# Fitting a minibinder to a YbhB/YbcL family protein

The target is a YbhB/YbcL family Raf kinase inhibitor-like protein from a Vulcanimicrobiota bacterium: MIRALGRRLRGWRAGEQYRVAEDIRFARAPRALTLQSDAFADGAAIPQSKASPPLAWSGTPPQTQCLVLVVEDVDAPMLRPFVHALVYALDPATTALAAGALGRDADVAMGLNGFGKRAYAPPTPLPGHGPHRYVFTLLAVDYTPHFDQTPNRGRLLDAIAGHVLALGELTGVVER

The starting design is a 64-residue minibinder: MTLEELEKEYEDLKEEFGPEYMVQAADDTTGELDKIKERYEKFMKVLDEVYEEEKAKIEEAEAQ

Co-folded model of the target and the binder:
Amino acid sequence: MIRALGRRLRGWRAGEQYRVAEDIRFARAPRALTLQSDAFADGAAIPQSKASPPLAWSGTPPQTQCLVLVVEDVDAPMLRPFVHALVYALDPATTALAAGALGRDADVAMGLNGFGKRAYAPPTPLPGHGPHRYVFTLLAVDYTPHFDQTPNRGRLLDAIAGHVLALGELTGVVER
Amino acid sequence: MTLEELEKEYEDLKEEFGPEYMVQAADDTTGELDKIKERYEKFMKVLDEVYEEEKAKIEEAEAQ
Repeated sequence: MIRALGRRLRGWRAGEQYRVAEDIRFARAPRALTLQSDAFADGAAIPQSKASPPLAWSGTPPQTQCLVLVVEDVDAPMLRPFVHALVYALDPATTALAAGALGRDADVAMGLNGFGKRAYAPPTPLPGHGPHRYVFTLLAVDYTPHFDQTPNRGRLLDAIAGHVLALGELTGVVER
Repeated sequence: MTLEELEKEYEDLKEEFGPEYMVQAADDTTGELDKIKERYEKFMKVLDEVYEEEKAKIEEAEAQ
């Protein structure tokens, strides 16, 4: 059944036009951050794992007060990209996240993913639906946002609108 | 696949794509709640249609 559902829904995709970097509030931000993973090259397959991939980056502007990471599936069969992880208030001196750093016991401030959890949700795309692009967007922000409640994507992006100094993207692909 | 296995898979999918999924999507999109609800309803309709189609295939195969 699940694969038959995936085949039926192949044309149902959120769309890359709705990713963070294409949001009108961030679309003009300089692409000065270089975001990489030792686990996969940009546009390549993400290895199967329950753990978050290792990430490394460079190009953080000197005025940066924190870093923000958004991980989203732009090919989910929903109206908008599905959030796999939110990280909000990374120390601006940070240049990497180790493999598994975005677990439930993470030492970094995490927002709510698409399941309402403060963790990385591993890619488990609907079988038979075709390839899913998982977009990792790193943003350098000129102040540290504070929240009374754990933010979701909407609250996080609203809080940093007009404050993004630079961004960078890394895309991995999963198909089942 | 047996009918029992199909029923389990169908119930598991309904739980995976339950109201929790719709609530999260509404939190991530400003001013689009009605569109999100409509997409979810269409998604659940497709899920039910695929279930009935798979069920009919199993019943036909068992009748041979």

The site takes in the target's N-terminal stretch from Met1 to Trp12, a segment from Pro77 to Phe82, and loops around Phe115 and Asn152. The binder meets it with two helices joined by a loop. All the structures here, and all the verdicts on whether binding rises, falls or holds, are computed rather than measured. Each variant is compared with its parent, the best design so far.

## The target's N-terminus

Is there any binding benefit from tyrosine in place of the binder's Val50? None: it is predicted to be a large liability, so valine stays. Valine, on the second helix, nestles against target Ala4, Leu5 and Arg8. Tyrosine keeps Leu5 but reaches over to hydrogen-bond with the backbone of Met1 and Ile2, while binder Glu9 loses its own bonds there. The big ring may be disrupting an existing fit.

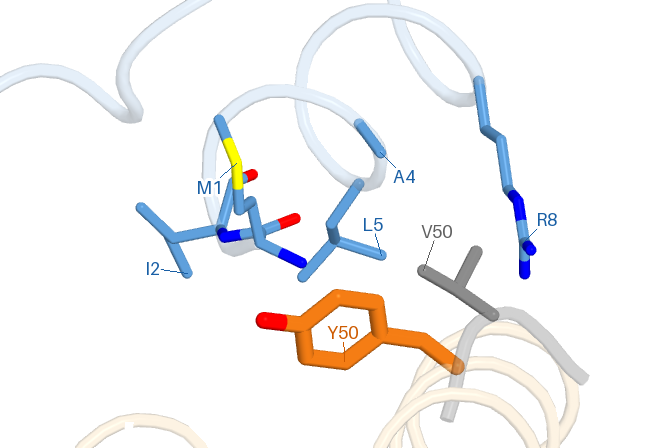
Tyrosine (orange) in place of Val50 (gray), with target Met1, Ile2, Ala4, Leu5 and Arg8 in blue. The close-ups each come from a single predicted structure, whose polar contacts are dashed; the discussion ignores those that don't recur across predictions.

## Around Met78 and the neighboring loops

How does the variant with methionine in place of Glu20 fare against the target? It fares better in the prediction and becomes the parent. Glutamate, on the first helix, only grazes target Phe115, whereas methionine lies against Met78, Phe82 and Phe115. A flexible, nonpolar chain probably suits this greasy cluster better than a charge that needs water. Next door, binder Tyr21 gives up Phe82 and gains a hydrogen bond to the backbone of target Pro77.

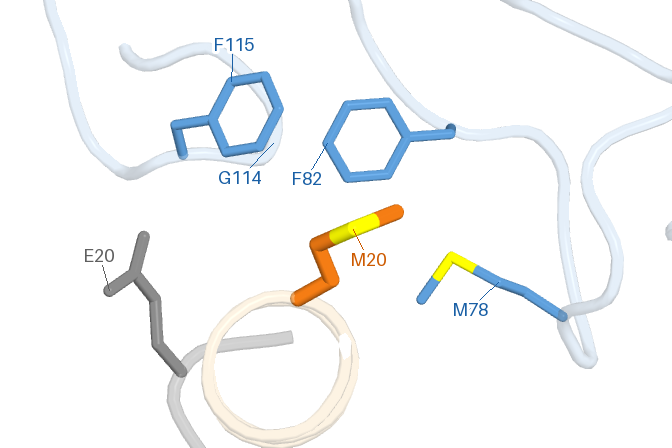
Methionine in place of Glu20, with the old binder laid onto the new pose beside target Met78, Phe82, Gly114 and Phe115.

Might glutamate in place of Gln24 be expected to weaken binding? No, binding should be similar, and the parent stands. Both side chains touch target Met78 and hydrogen-bond to the backbone of Arg80, and glutamate adds a bond to the backbone of Leu79. The new negative charge forms no salt bridge with Arg80, close as that residue is.

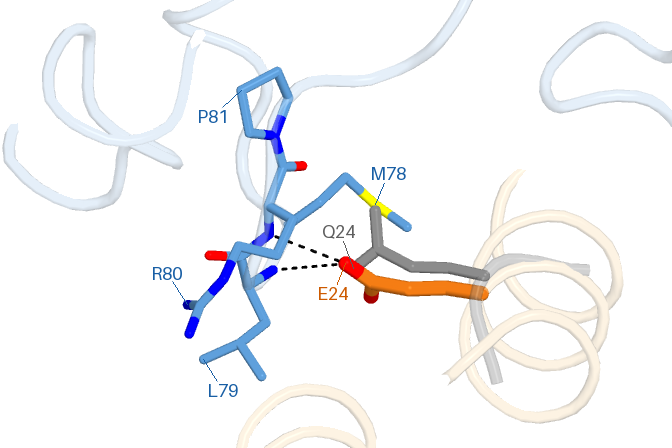
Glutamate in place of Gln24, with target Met78, Leu79, Arg80 and Pro81.

Would leucine in place of Ile36 make the design bind any differently? Essentially no differently, by prediction, so isoleucine remains. From the second helix, either isomer offers target Leu79 a hydrophobic partner of the same size.

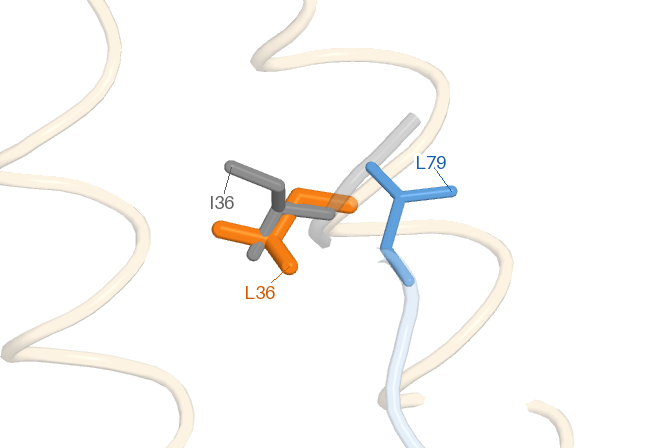
Leucine in place of Ile36, beside target Leu79.

Should glutamine in place of Asp27 go into an affinity-maturation round? It is optional: predicted binding seems unaffected, and it is not carried forward. Aspartate, at the end of the first helix, touches target Asn152 and hydrogen-bonds to it. Glutamine keeps the contact without the bond, which suggests that the bond brings little net benefit.

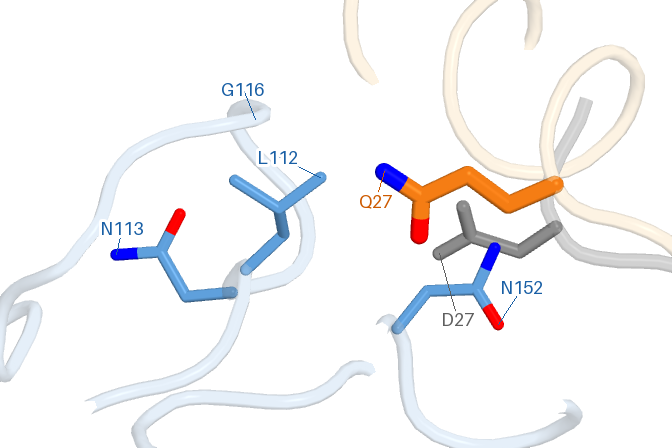
Glutamine in place of Asp27, with target Leu112, Asn113, Gly116 and Asn152.

What is the consequence of leucine in place of Tyr21? Reduced binding is predicted, so tyrosine stays. Tyrosine rests on target Met78 and hydrogen-bonds to the backbone of Pro77. Leucine, shorter and without a hydroxyl, loses the bond and hardly reaches Met78. Either loss could account for the decline.

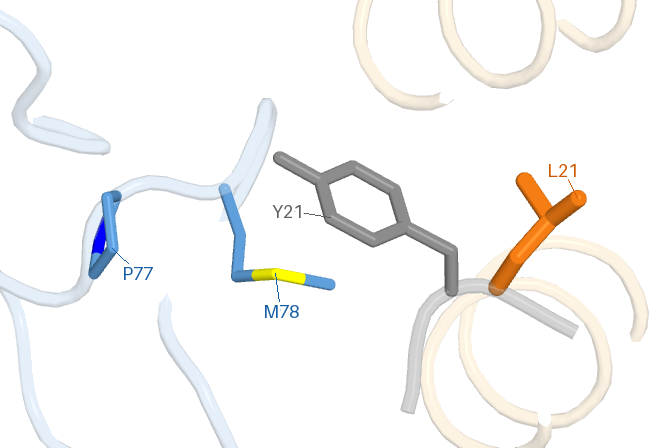
Leucine in place of Tyr21, with target Pro77 and Met78.

Does glutamine in place of Glu32 bring any benefit? Neither benefit nor harm is predicted, and the parent is unchanged. Glutamate, in the binder's loop, forms a salt bridge with target Arg80, while glutamine only brushes Leu79 and Arg80. The bridge may gain about as much as it costs to pull the charges out of water.

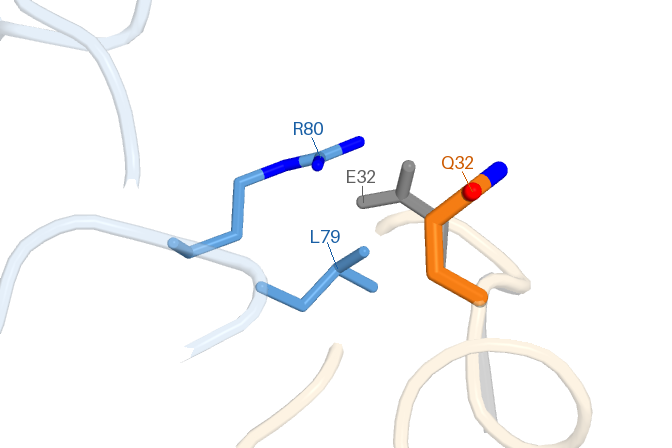
Glutamine in place of Glu32, with target Leu79 and Arg80.

## The N-terminal stretch and Asn152

How does glutamate in place of Tyr51 fare compared with the parent? Far worse in the prediction, and it is dropped. Tyrosine, on the second helix, lies against target Met1. The variant cannot be placed reliably on the target, so its contacts are unknown. One plausible reading is that methionine's nonpolar side chain is poorly served when a charge replaces an aromatic ring.

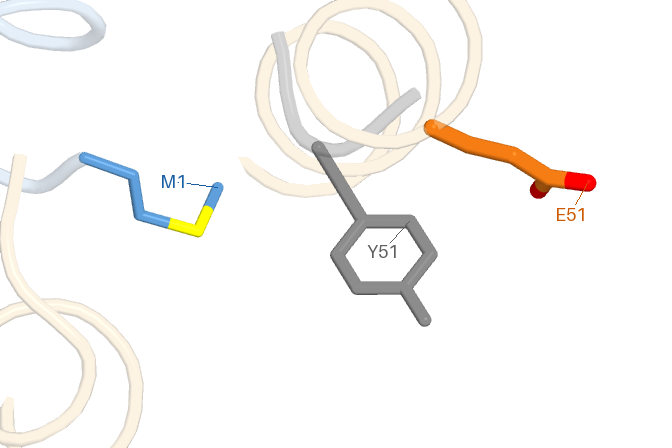
Glutamate in place of Tyr51, with the variant laid onto the earlier design's pose beside target Met1.

Might the variant with serine in place of Asp27 bind more poorly? No, it is expected to bind better, and it becomes the parent. Serine touches target Asn152 without aspartate's hydrogen bond, and binder Gln24 gains a bond to the backbone of target Pro81. Glutamine also removed the charge here and gained nothing, so serine's small size is a likelier explanation than neutrality alone.

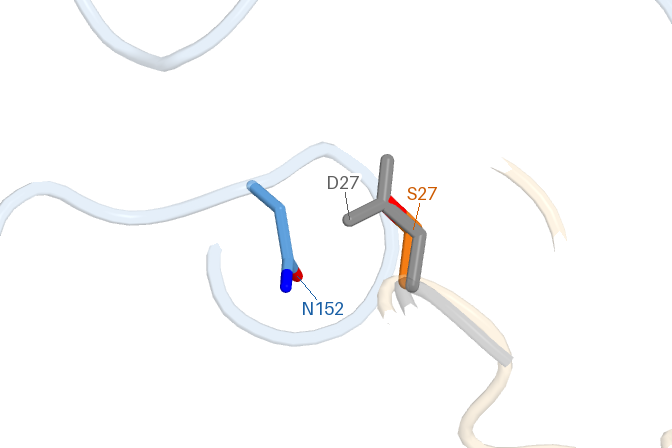
Serine in place of Asp27, beside target Asn152.

Would leucine in place of Phe43 alter the grip on the target? Hardly at all, as modelled, and phenylalanine is retained. The ring, on the second helix, touches target Leu5 and Leu9, whereas leucine reaches only Leu9. A somewhat smaller hydrophobic side chain appears sufficient.

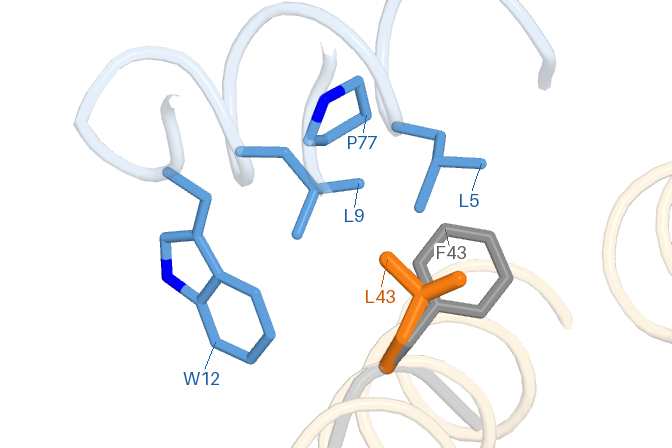
Leucine in place of Phe43, with target Leu5, Leu9, Trp12 and Pro77.

## Along the binder's first helix

Does leucine in place of Pro19 belong in an affinity-maturation round? Yes, it seems to boost predicted binding, and this variant becomes the parent. Proline has no lasting contact with the target. Leucine meets target Phe115, as binder Val23 now does too, and binder Phe17 picks up target Pro77. The gain may come from covering the Phe115 ring, from freeing the helix of proline's constraints, or from both.

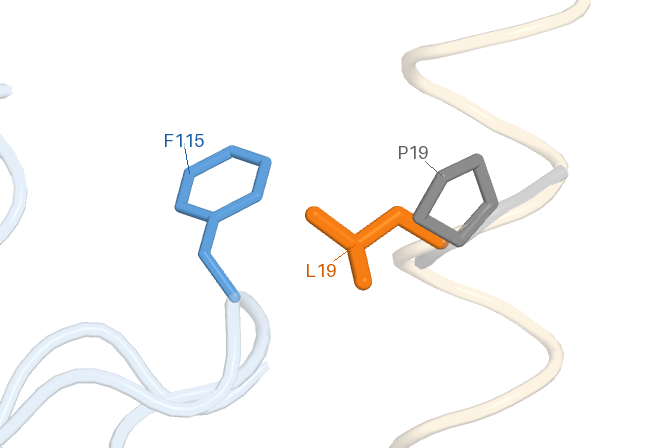
Leucine in place of Pro19, beside target Phe115.

What does valine in place of Leu6 mean for binding? Computed binding is essentially unaltered, and leucine stays. Both side chains touch target Met1. Binder Leu13 loses its contact with Met1, and binder Phe17 its contact with target Leu126, apparently at little cost.

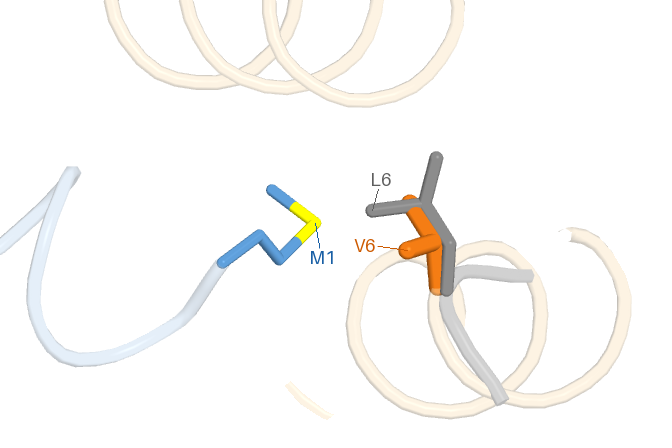
Valine in place of Leu6, beside target Met1.

Is anything gained from leucine in place of Met20? No, it is a predicted liability, and methionine is kept. Leucine touches the same target residues, Met78, Phe82 and Phe115, but its neighbors suffer: binder Leu19, Val23 and Gln24 stop resting against target Phe115, Gly116 and Arg80, respectively. Being hydrophobic is evidently not enough, and the branched chain may fit less snugly than slender methionine.

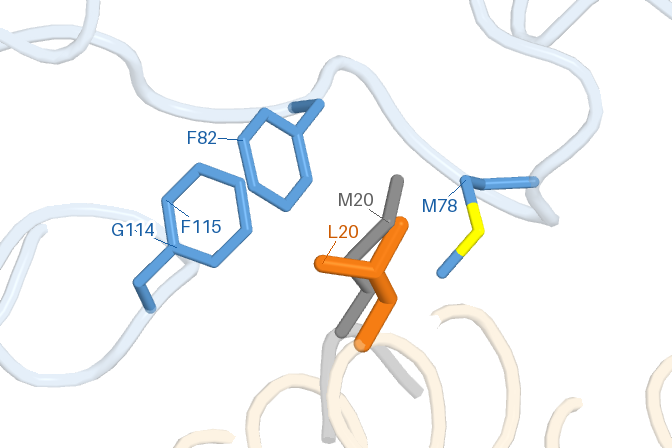
Leucine in place of Met20, with target Met78, Phe82, Gly114 and Phe115.

How does the variant with leucine in place of Val23 compare with the parent? It is predicted to fare about equally and is not adopted. Valine spans target Gly114, Phe115 and Gly116, while leucine touches only Phe115. A new hydrogen bond from binder Ser27 to the backbone of target Gly154 may offset the narrower contact.

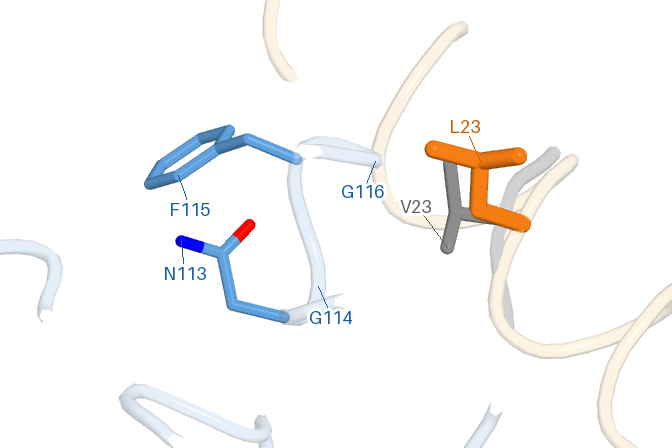
Leucine in place of Val23, with target Asn113, Gly114, Phe115 and Gly116.

Should we expect poorer binding with alanine in place of Ser27? No, similar binding is expected, and serine remains. Alanine touches target Asn152 as serine does. The hydroxyl therefore looks dispensable, which supports the idea that this position rewards a small side chain.

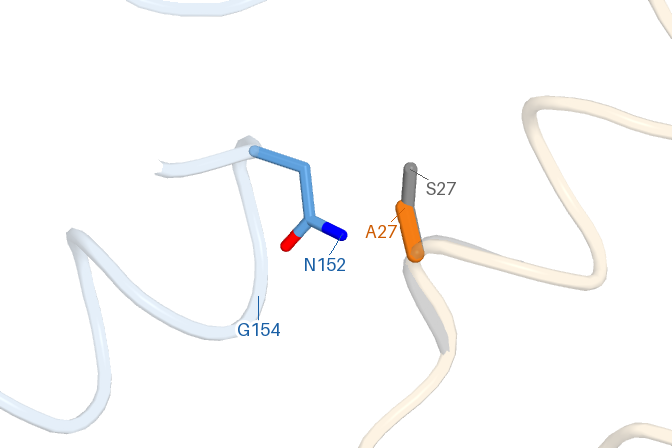
Alanine in place of Ser27, with target Asn152 and Gly154.

Would proline in place of Tyr10 change how the design binds? Yes, it is predicted to bind more weakly, so tyrosine stays. Proline still touches target Met1, but binder Glu9 no longer leans on target Ile2, nor binder Leu13 on target Leu5. Proline lacks the backbone NH that a helix uses for hydrogen bonding, so local distortion is a likely cause, though losing the aromatic ring may also matter.

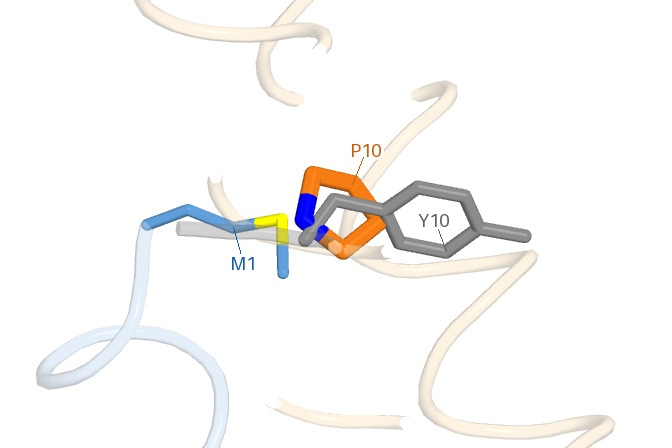
Proline in place of Tyr10, beside target Met1.

Is threonine in place of Val23 worth taking into affinity maturation? It is optional, since modelled binding seems unaffected, and valine is kept. Threonine has much the same shape but carries a hydroxyl. It hydrogen-bonds to the backbone of target Gly114 while letting go of Phe115 and Gly116, and binder Ala26 and Ser27 gain bonds to the target's Asn152–Gly154 stretch. The polar gains may roughly balance the lost packing.

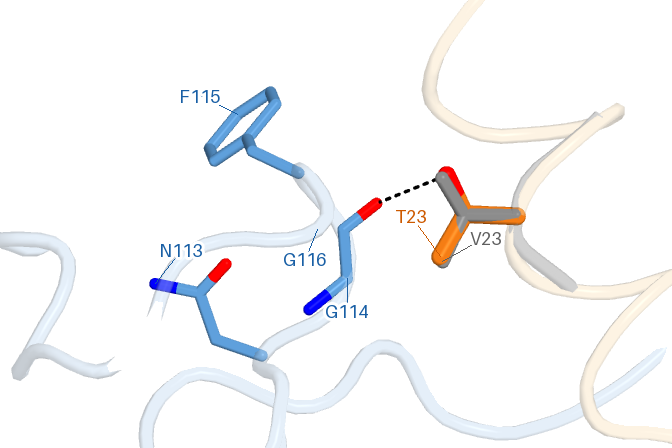
Threonine in place of Val23, with target Asn113, Gly114, Phe115 and Gly116.

What, in short, follows from leucine in place of the binder's Glu9? Predicted binding is about the same, and the parent stands. Glutamate touches target Met1 and Ile2 and hydrogen-bonds to their backbone. Leucine keeps the contacts without the bonds, and its nonpolar surface may make up the difference.

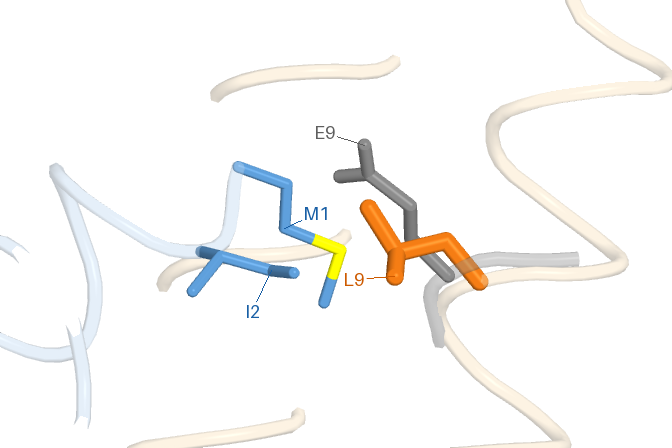
Leucine in place of binder Glu9, with target Met1 and Ile2.

## The whole interface

The best design overall carries methionine in place of Glu20, serine in place of Asp27 and leucine in place of Pro19. It is predicted to bind far better than the starting design, and its interface is modelled with confidence.

Its sequence is: MTLEELEKEYEDLKEEFGLMYMVQAASDTTGELDKIKERYEKFMKVLDEVYEEEKAKIEEAEAQ

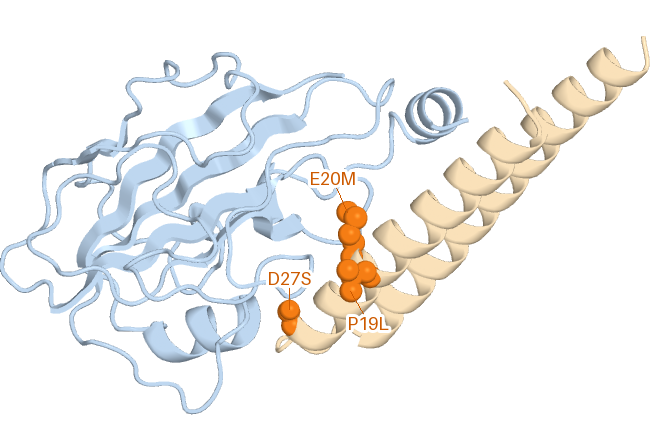
The final complex, with the target in pale blue, the binder in pale orange and the side chains that differ from the start as orange spheres.

The predictions favor a binder that covers two largely hydrophobic areas. Around target Met78, Phe82 and Phe115, they favor flexible methionine at binder position 20, leucine at 19, and tyrosine at 21, which can also bond to the backbone of target Pro77. Farther along the helix, position 27 does best with a small residue, serine or alanine, facing target Asn152.

The other area is the target's N-terminal stretch. Here the predictions favor keeping binder Tyr10 and Tyr51 against target Met1, with compact valine at position 50. Conservative hydrophobic swaps are tolerated at binder positions 6, 23, 36 and 43, and the glutamate charges at 9 and 32 each appear dispensable.

The substitutions to avoid are a bulky ring at 50, a negative charge at 20 or 51, leucine at 20 or 21, and proline at 10. An extra hydrogen bond is no guarantee of better predicted binding on this target, where the size and shape of a side chain seem to count for more.